# A minibinder for the Fe-S cluster assembly protein HesB

The starting design was a 64-residue minibinder modelled against HesB from Actinomadura, using a target sequence that may be one domain of the protein.

Target sequence: MLTLTDDAVTAISAMIAKPELPPRSGLRIAPREDDPESFFLILTSDPAPDDHVIDENGARIFLEPRAAKALADKSLHVRADGGGAIAFTLT

Starting design: MLEEILEEFRKNAEKVVVEKYENGNYLIIVIYREGNRIRNKTYYYVEKEGELIYLFDLSVEVPQ

Folding the sequences together gives this model.
């Protein structure tokens, strides 16, 4: 199962709590169509019915089933790039 | 002006995808080439009083 670092939990929970975002927003991770070895992240409040859900201390993540399998041994890290840019790394 | 923002993104992007949420917020997914790599960034805008205001942007990397 994908593991979240403490910094990632803090960043995601703060991000999805912003009042500008829809309720029940979460960070969705899915494989890219042009490169299934790569992933993209988007915020959404409409996960697919078969998405896997991780909810850890207010950090809500939706995993597309193929992503859930591919990332089972990985950790989600966050790197501050300054300003409003939020960069995640899967290692 | 949404069209002006999109035209600016399209100048250097391979693909720009726009989604509008029910509450009027916009998600702009920009796919662009950086050297030999294809990258993406997701920009979030909030619509207030007819203007789109930048909120933040997200990206993810899988180290090689």
């Amino acid at each position: 199962m994908l593991t979240l670092t403490d910094d990632a939990v803090t960043a995601i929970s703060a991000m999805i709590a912003k009042p500008e975002l829809p309720p029940r927003s979460g960070l969705r991770i899915a494989p890219r169509e042009d490169d299934p070895e790569s992933f993209f992240l988007i915020l959404t409040s409409d996960p697919a019915p078969d998405d896997h859900v991780i909810d850890e201390n207010g950090a809500r993540i939706f995993l597309e089933p193929r992503a859930a399998k591919a990332l089972a041994d990985k950790s989600l890290h966050v790197r501050a790039d300054g300003g409003g840019a939020i960069a995640f790394t899967l290692t | 002006m949404l069209e002006e923002i999109l035209e600016e993104f399209r100048k250097n992007a391979e693909k720009v995808v726009v989604e509008k949420y029910e509450n009027g917020n916009y998600l702009i997914i920009v796919i662009y080439r950086e050297g030999n790599r294809i990258r993406n960034k997701t920009y979030y805008y909030v619509e207030k009083e007819g203007e789109l205001i930048y909120l933040f942007d997200l990206s993810v990397e899988v180290p090689q």

The binder's fourth strand lay alongside a target strand, with Asp57, Ser59 and Glu61 making backbone hydrogen bonds along the target's Gly84 to Leu90. Between them, binder Phe56, Leu58 and Val60 packed against a largely hydrophobic surface that included target Met15, Leu41, Leu43, Ile86, Phe88 and Leu90. From the third strand, binder Thr42 and Tyr44 hydrogen-bonded to the backbone of target Leu41 and Leu43.

All structures and outcomes here were computed, and none was measured in an assay. Each round edited the running best and was compared with it.

## Round 1: positions 22 and 59

The pair p.Glu22Pro/p.Ser59Met was predicted to diminish binding. Binder Glu22 sat in a loop without steady target contact, while Ser59 paired through its backbone with target Ile86 and Phe88. The variant could not be placed reliably. Proline restricts the backbone and may have distorted the loop, but the effects of the edits could not be separated. The starting design remained the running best.

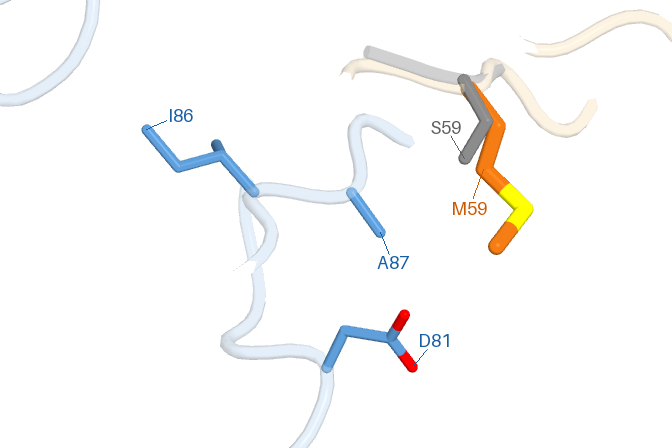
The p.Ser59Met edit near target Asp81, Ile86 and Ala87, with the old side chain gray, the new one orange and target residues blue. In every panel, a dashed line is a polar contact in that particular model; the text goes by what most predictions agree on, which may be fewer bonds.

## Round 2: positions 58 and 59

With p.Leu58Asn/p.Ser59Asp came a large predicted loss. Binder Leu58 had packed against target Met15 and Ile86, next to the strand pairing at Ser59, and the variant had no dependable binding mode. Asparagine is costly to bury among hydrophobic groups, and aspartate is a poor strand former, so either could have contributed. Neither was kept.

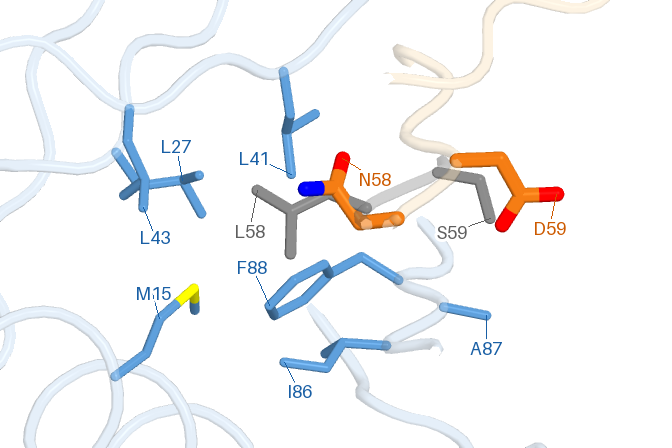
The p.Leu58Asn/p.Ser59Asp variant laid onto the earlier design's pose, near target Met15, Leu41, Ile86 and Phe88.

## Round 3: positions 56 and 58

The variant p.Phe56Leu/p.Leu58Ala was predicted to bind worse. Binder Phe56 had covered target Met15, Lys18, Leu43 and Gly84, with Leu58 also resting on Met15. No trustworthy pose emerged. Both replacements were hydrophobic but smaller, and together they probably left this surface underfilled. The running best was unchanged.

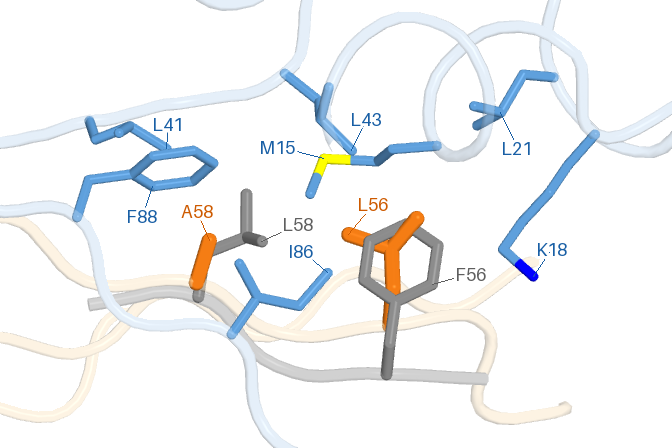
The p.Phe56Leu/p.Leu58Ala edits beside target Met15, Lys18, Leu43 and Ile86.

## Round 4: positions 60 and 61

Predicted binding stayed about level with p.Val60Ile/p.Glu61Trp. Binder Ile60 retained valine's contacts with target Leu41, Phe88 and Leu90, and reached target Ile29 and Phe39 in place of Phe40. Trp61 preserved the backbone bonds to target Phe88 and Leu90, which need no particular side chain, and leaned on Thr89. The added bulk fitted without evident benefit and was not adopted.

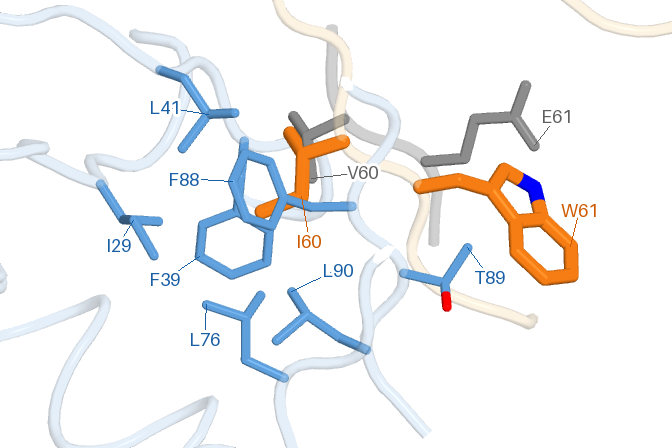
The p.Val60Ile/p.Glu61Trp edits among target Phe39, Leu41, Phe88, Thr89 and Leu90.

## Round 5: positions 58 and 60

The edits p.Leu58Met/p.Val60Leu were expected to leave affinity much the same. Binder Met58, longer and more flexible, kept target Met15 and exchanged Ile86 for Leu27, Leu41, Ile42, Leu43 and Phe88. Leu60 held on to target Leu41, Phe88 and Leu90, while binder Tyr44 lost its hydrogen bond to target Leu43. The surface seemed to accept several hydrophobic shapes. The starting design stayed in place.

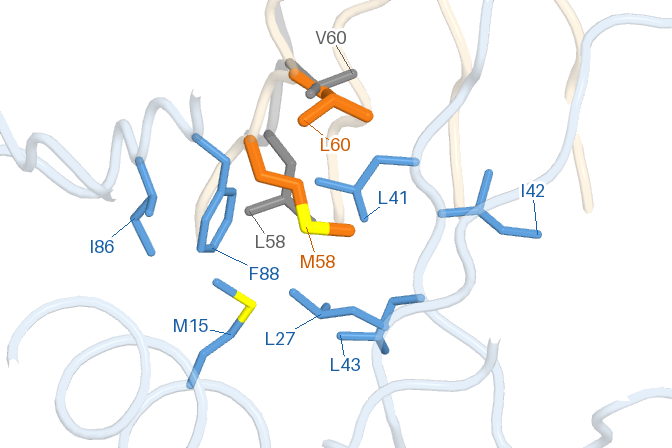
The p.Leu58Met/p.Val60Leu edits against target Met15, Leu27, Leu41, Leu43 and Phe88.

## Round 6: positions 23 and 56

For p.Asn23Val/p.Phe56Met, little change in binding was predicted. In a binder loop, Val23 settled against target Pro22, which asparagine had only grazed, while binder Asn25 lost its bond to the backbone of target Glu20. Met56 still covered target Met15, Lys18 and Leu43, suggesting that a long hydrophobic side chain could stand in for the ring. These edits were not carried forward.

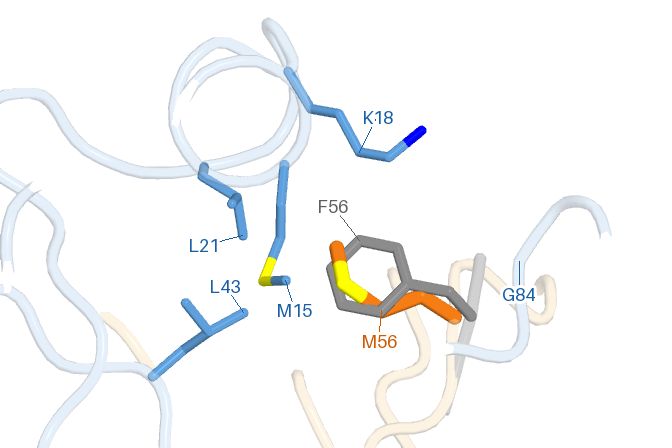
The p.Phe56Met edit beside target Met15, Lys18, Leu43 and Gly84.

## Round 7: positions 58 and 60

The combination p.Leu58Lys/p.Val60Asn was predicted to destabilize the complex severely. The original binder residues had packed on target Met15, Leu41, Ile86 and Leu90, among others, and the variant's placement was uncertain. A charge and an amide would shed water here with few polar partners to compensate, a likely reason for the loss. Both edits were dropped.

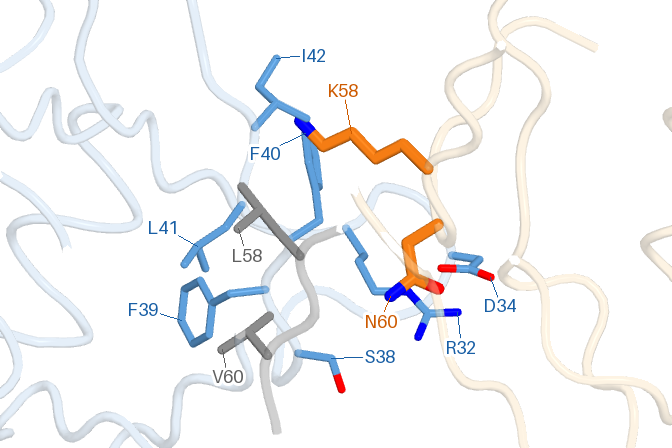
The p.Leu58Lys/p.Val60Asn variant laid onto the earlier design's pose, with target Arg32, Phe39, Phe40 and Leu41.

## Round 8: positions 21 and 29

Neither a clear gain nor a loss was predicted for p.Tyr21His/p.Ile29Val. Binder Tyr21 had hydrogen-bonded to the backbone of target Leu43, which the shorter histidine only brushed. Binder Val29 gave up a faint contact with target Ile42, and binder Leu27 now packed there. The lost contacts appeared dispensable in this pose. The running best did not change.

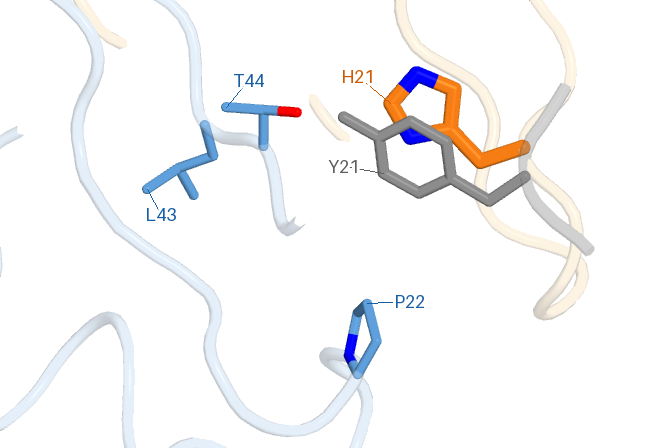
The p.Tyr21His edit near target Pro22, Leu43 and Thr44.

## Round 9: positions 40 and 63

The pair p.Asn40His/p.Pro63Ala was predicted to boost binding. On the binder's third strand, His40 packed against target Arg32 and Phe40, which asparagine had scarcely reached. Binder Pro63 had rested on target Thr89 and Thr91, whereas Ala63 made a backbone hydrogen bond with Leu90. Proline lacks an amide hydrogen, so its removal plausibly let the strand pairing extend. Binder Lys48 also gained a salt bridge to target Glu20. Neither edit could be credited alone, and both entered the new running best.

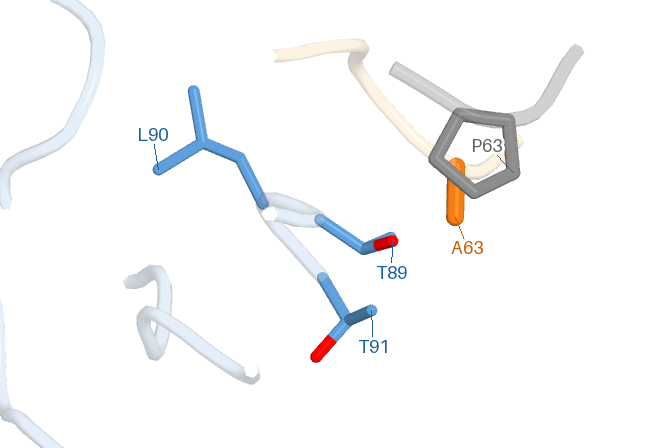
The p.Pro63Ala edit beside target Thr89, Leu90 and Thr91.

## Round 10: positions 25 and 59

Adding p.Asn25Asp/p.Ser59Met left the expected affinity roughly unchanged. Binder Asp25 lost asparagine's hydrogen bond to the backbone of target Glu20, while Met59 kept the strand pairing and packed on target Ala87. The pose shifted: binder Glu19 gained hydrogen bonds to target Thr44 and Ser45, and binder Thr42 lost its bond to target Leu41. Gains and losses may have cancelled. The round 9 design remained the running best.

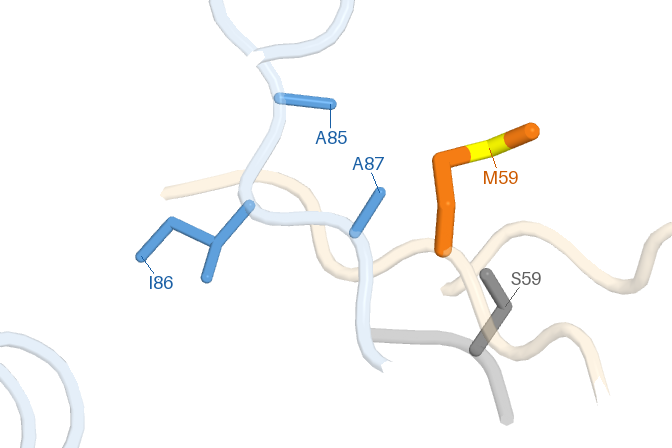
The p.Ser59Met edit next to target Ala85, Ile86 and Ala87.

## Round 11: positions 44 and 59

The variant p.Tyr44Trp/p.Ser59Val was predicted to bind far worse. Binder Tyr44 had packed on target Leu43 and hydrogen-bonded to its backbone, and Ser59 had paired with the target strand. The model found no convincing pose. Tryptophan is bulkier and lacks the hydroxyl, while valine generally suits strands, making position 44 the likelier but unproven cause. Neither edit was retained.

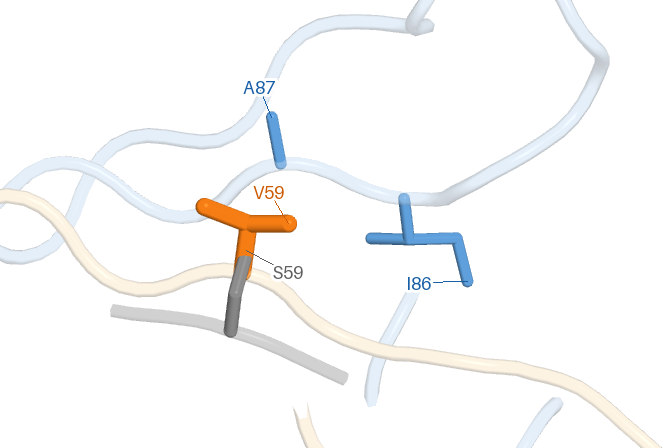
The p.Ser59Val edit near target Ile86 and Ala87.

## Round 12: positions 25 and 59

With p.Asn25Asp/p.Ser59Ile, the predicted gain was large. Binder Asp25 again lacked steady contact. Ile59 kept the backbone bonds to target Ile86 and Phe88 and packed on Asp81, Ala85 and Ala87. The pose shifted, and binder Glu14 formed a salt bridge with target Arg32, although close to the like-charged Asp34.

This variant differed from that of round 10 only at position 59, so the advantage over it belonged to isoleucine. Its branched side chain favors strands and probably covered the small alanines better than methionine did. The variant became the running best with both edits.

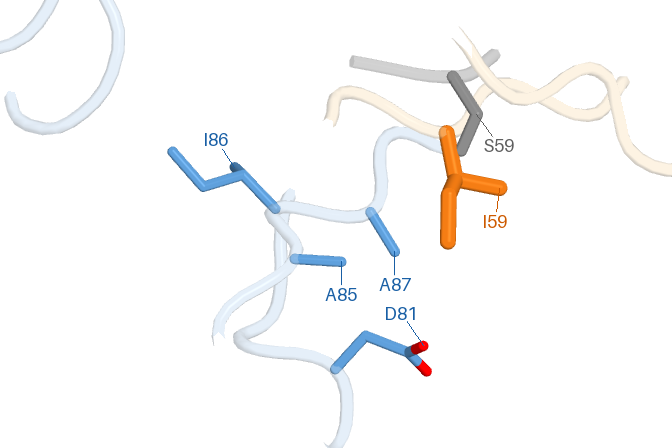
The p.Ser59Ile edit against target Asp81, Ala85, Ile86 and Ala87.

## Round 13: positions 19 and 56

The edits p.Glu19Lys/p.Phe56Leu were expected to reduce affinity sharply. In the shifted pose, binder Glu19 had hydrogen-bonded to target Thr44 and Ser45, and Phe56 had packed on target Met15, Lys18 and Leu43. The variant could not be positioned with confidence. Lysine cannot accept hydrogen bonds as glutamate does, and leucine covers less surface than phenylalanine, so both were possible causes. The running best stood.

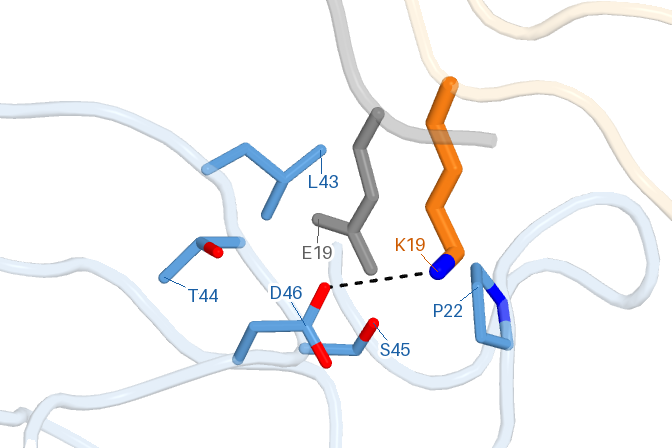
The p.Glu19Lys edit near target Thr44, Ser45 and Asp46.

## Round 14: positions 22 and 60

A steep predicted loss followed p.Glu22Pro/p.Val60Thr. Binder position 22 had no steady target contact before or after. Thr60 stayed on target Leu41 but lost Leu90, and binder Glu14, Lys15 and Arg33 lost packing around target Arg32 and Phe40. Threonine swaps one of valine's methyl groups for a hydroxyl, probably a poor match for these leucines. Proline, also present in round 1, may have contributed through the binder's shape. Both edits were discarded.

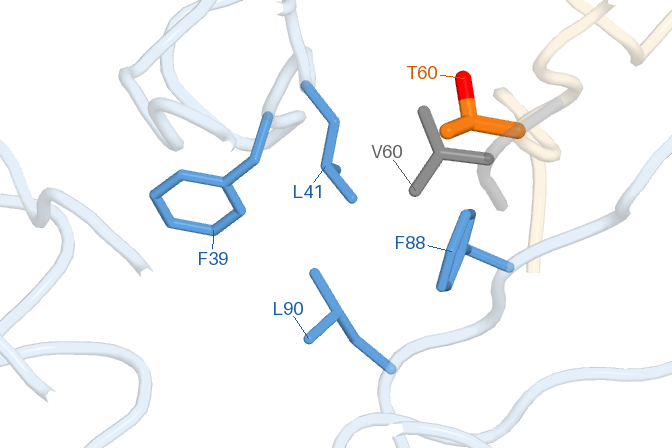
The p.Val60Thr edit among target Phe39, Leu41, Phe88 and Leu90.

## Round 15: positions 19 and 21

The pair p.Glu19Lys/p.Tyr21Leu was predicted to diminish binding greatly. Binder Lys19 formed a salt bridge with target Asp46 but gave up the hydrogen bonds to Thr44 and Ser45. Binder Leu21 packed on target Pro22, as tyrosine had. The new charge pair apparently could not make up for what was lost, though the edit at 21 may have shared responsibility. The round 12 design was kept.

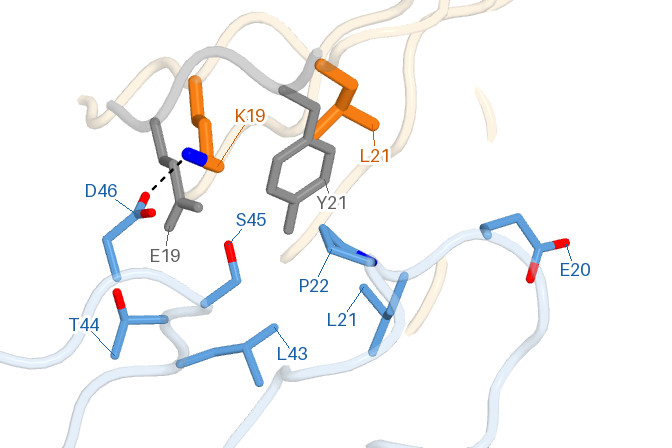
The p.Glu19Lys/p.Tyr21Leu edits beside target Pro22, Thr44, Ser45 and Asp46.

## Round 16: positions 19 and 59

Finally, p.Glu19Lys/p.Ile59Met was predicted to destabilize the complex markedly. It removed both the binder carboxylate that engaged target Thr44 and Ser45 and the isoleucine that covered target Asp81, Ala85 and Ala87, and no reliable pose remained. Methionine had already trailed isoleucine, and every Lys19 variant had fared poorly, so both edits probably mattered. Neither was adopted.

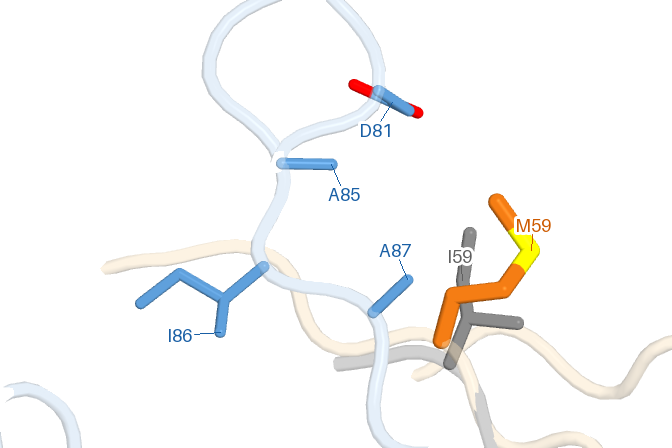
The p.Ile59Met edit near target Asp81, Ala85, Ile86 and Ala87.

## What the predictions favor against HesB

The best design overall came from round 12 and carried p.Asn25Asp/p.Asn40His/p.Ser59Ile/p.Pro63Ala. It had a confidently modelled interface and was predicted to bind far better than the start.

Final design: MLEEILEEFRKNAEKVVVEKYENGDYLIIVIYREGNRIRHKTYYYVEKEGELIYLFDLIVEVAQ

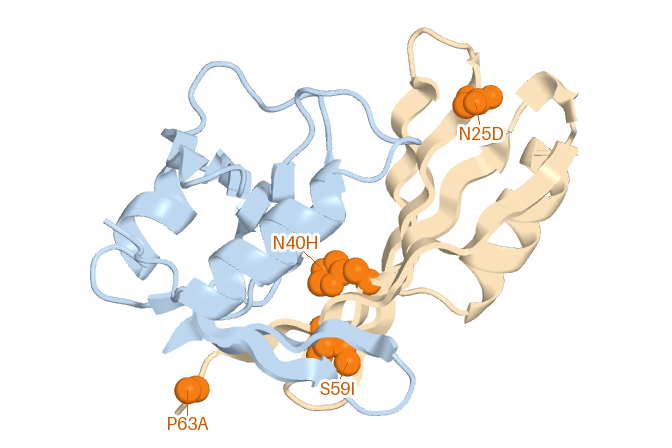
The whole final complex, with the target pale blue, the binder pale orange and the side chains that differ from the start as orange spheres.

The predictions favored a binder strand paired with target Ile86 to Leu90, running from binder position 57 to an alanine at 63. Binder positions 56, 58 and 60 needed hydrophobic bulk for the surface around target Met15, Leu41, Leu43 and Leu90. Phenylalanine, leucine and valine served there, with methionine tolerated at 56 or 58 and isoleucine or leucine at 60. The clearest single preference was isoleucine over methionine at 59, facing target Ala85 and Ala87.

Around this core, the favored design placed binder His40 on target Phe40 and Leu41, Glu19 at target Thr44 and Ser45, and Glu14 at target Arg32. The predictions argued against polar or charged side chains at binder 58 and 60, leucine at 56, alanine at 58, lysine at 19, proline at 22 and tryptophan at 44, although each was seen only alongside another edit.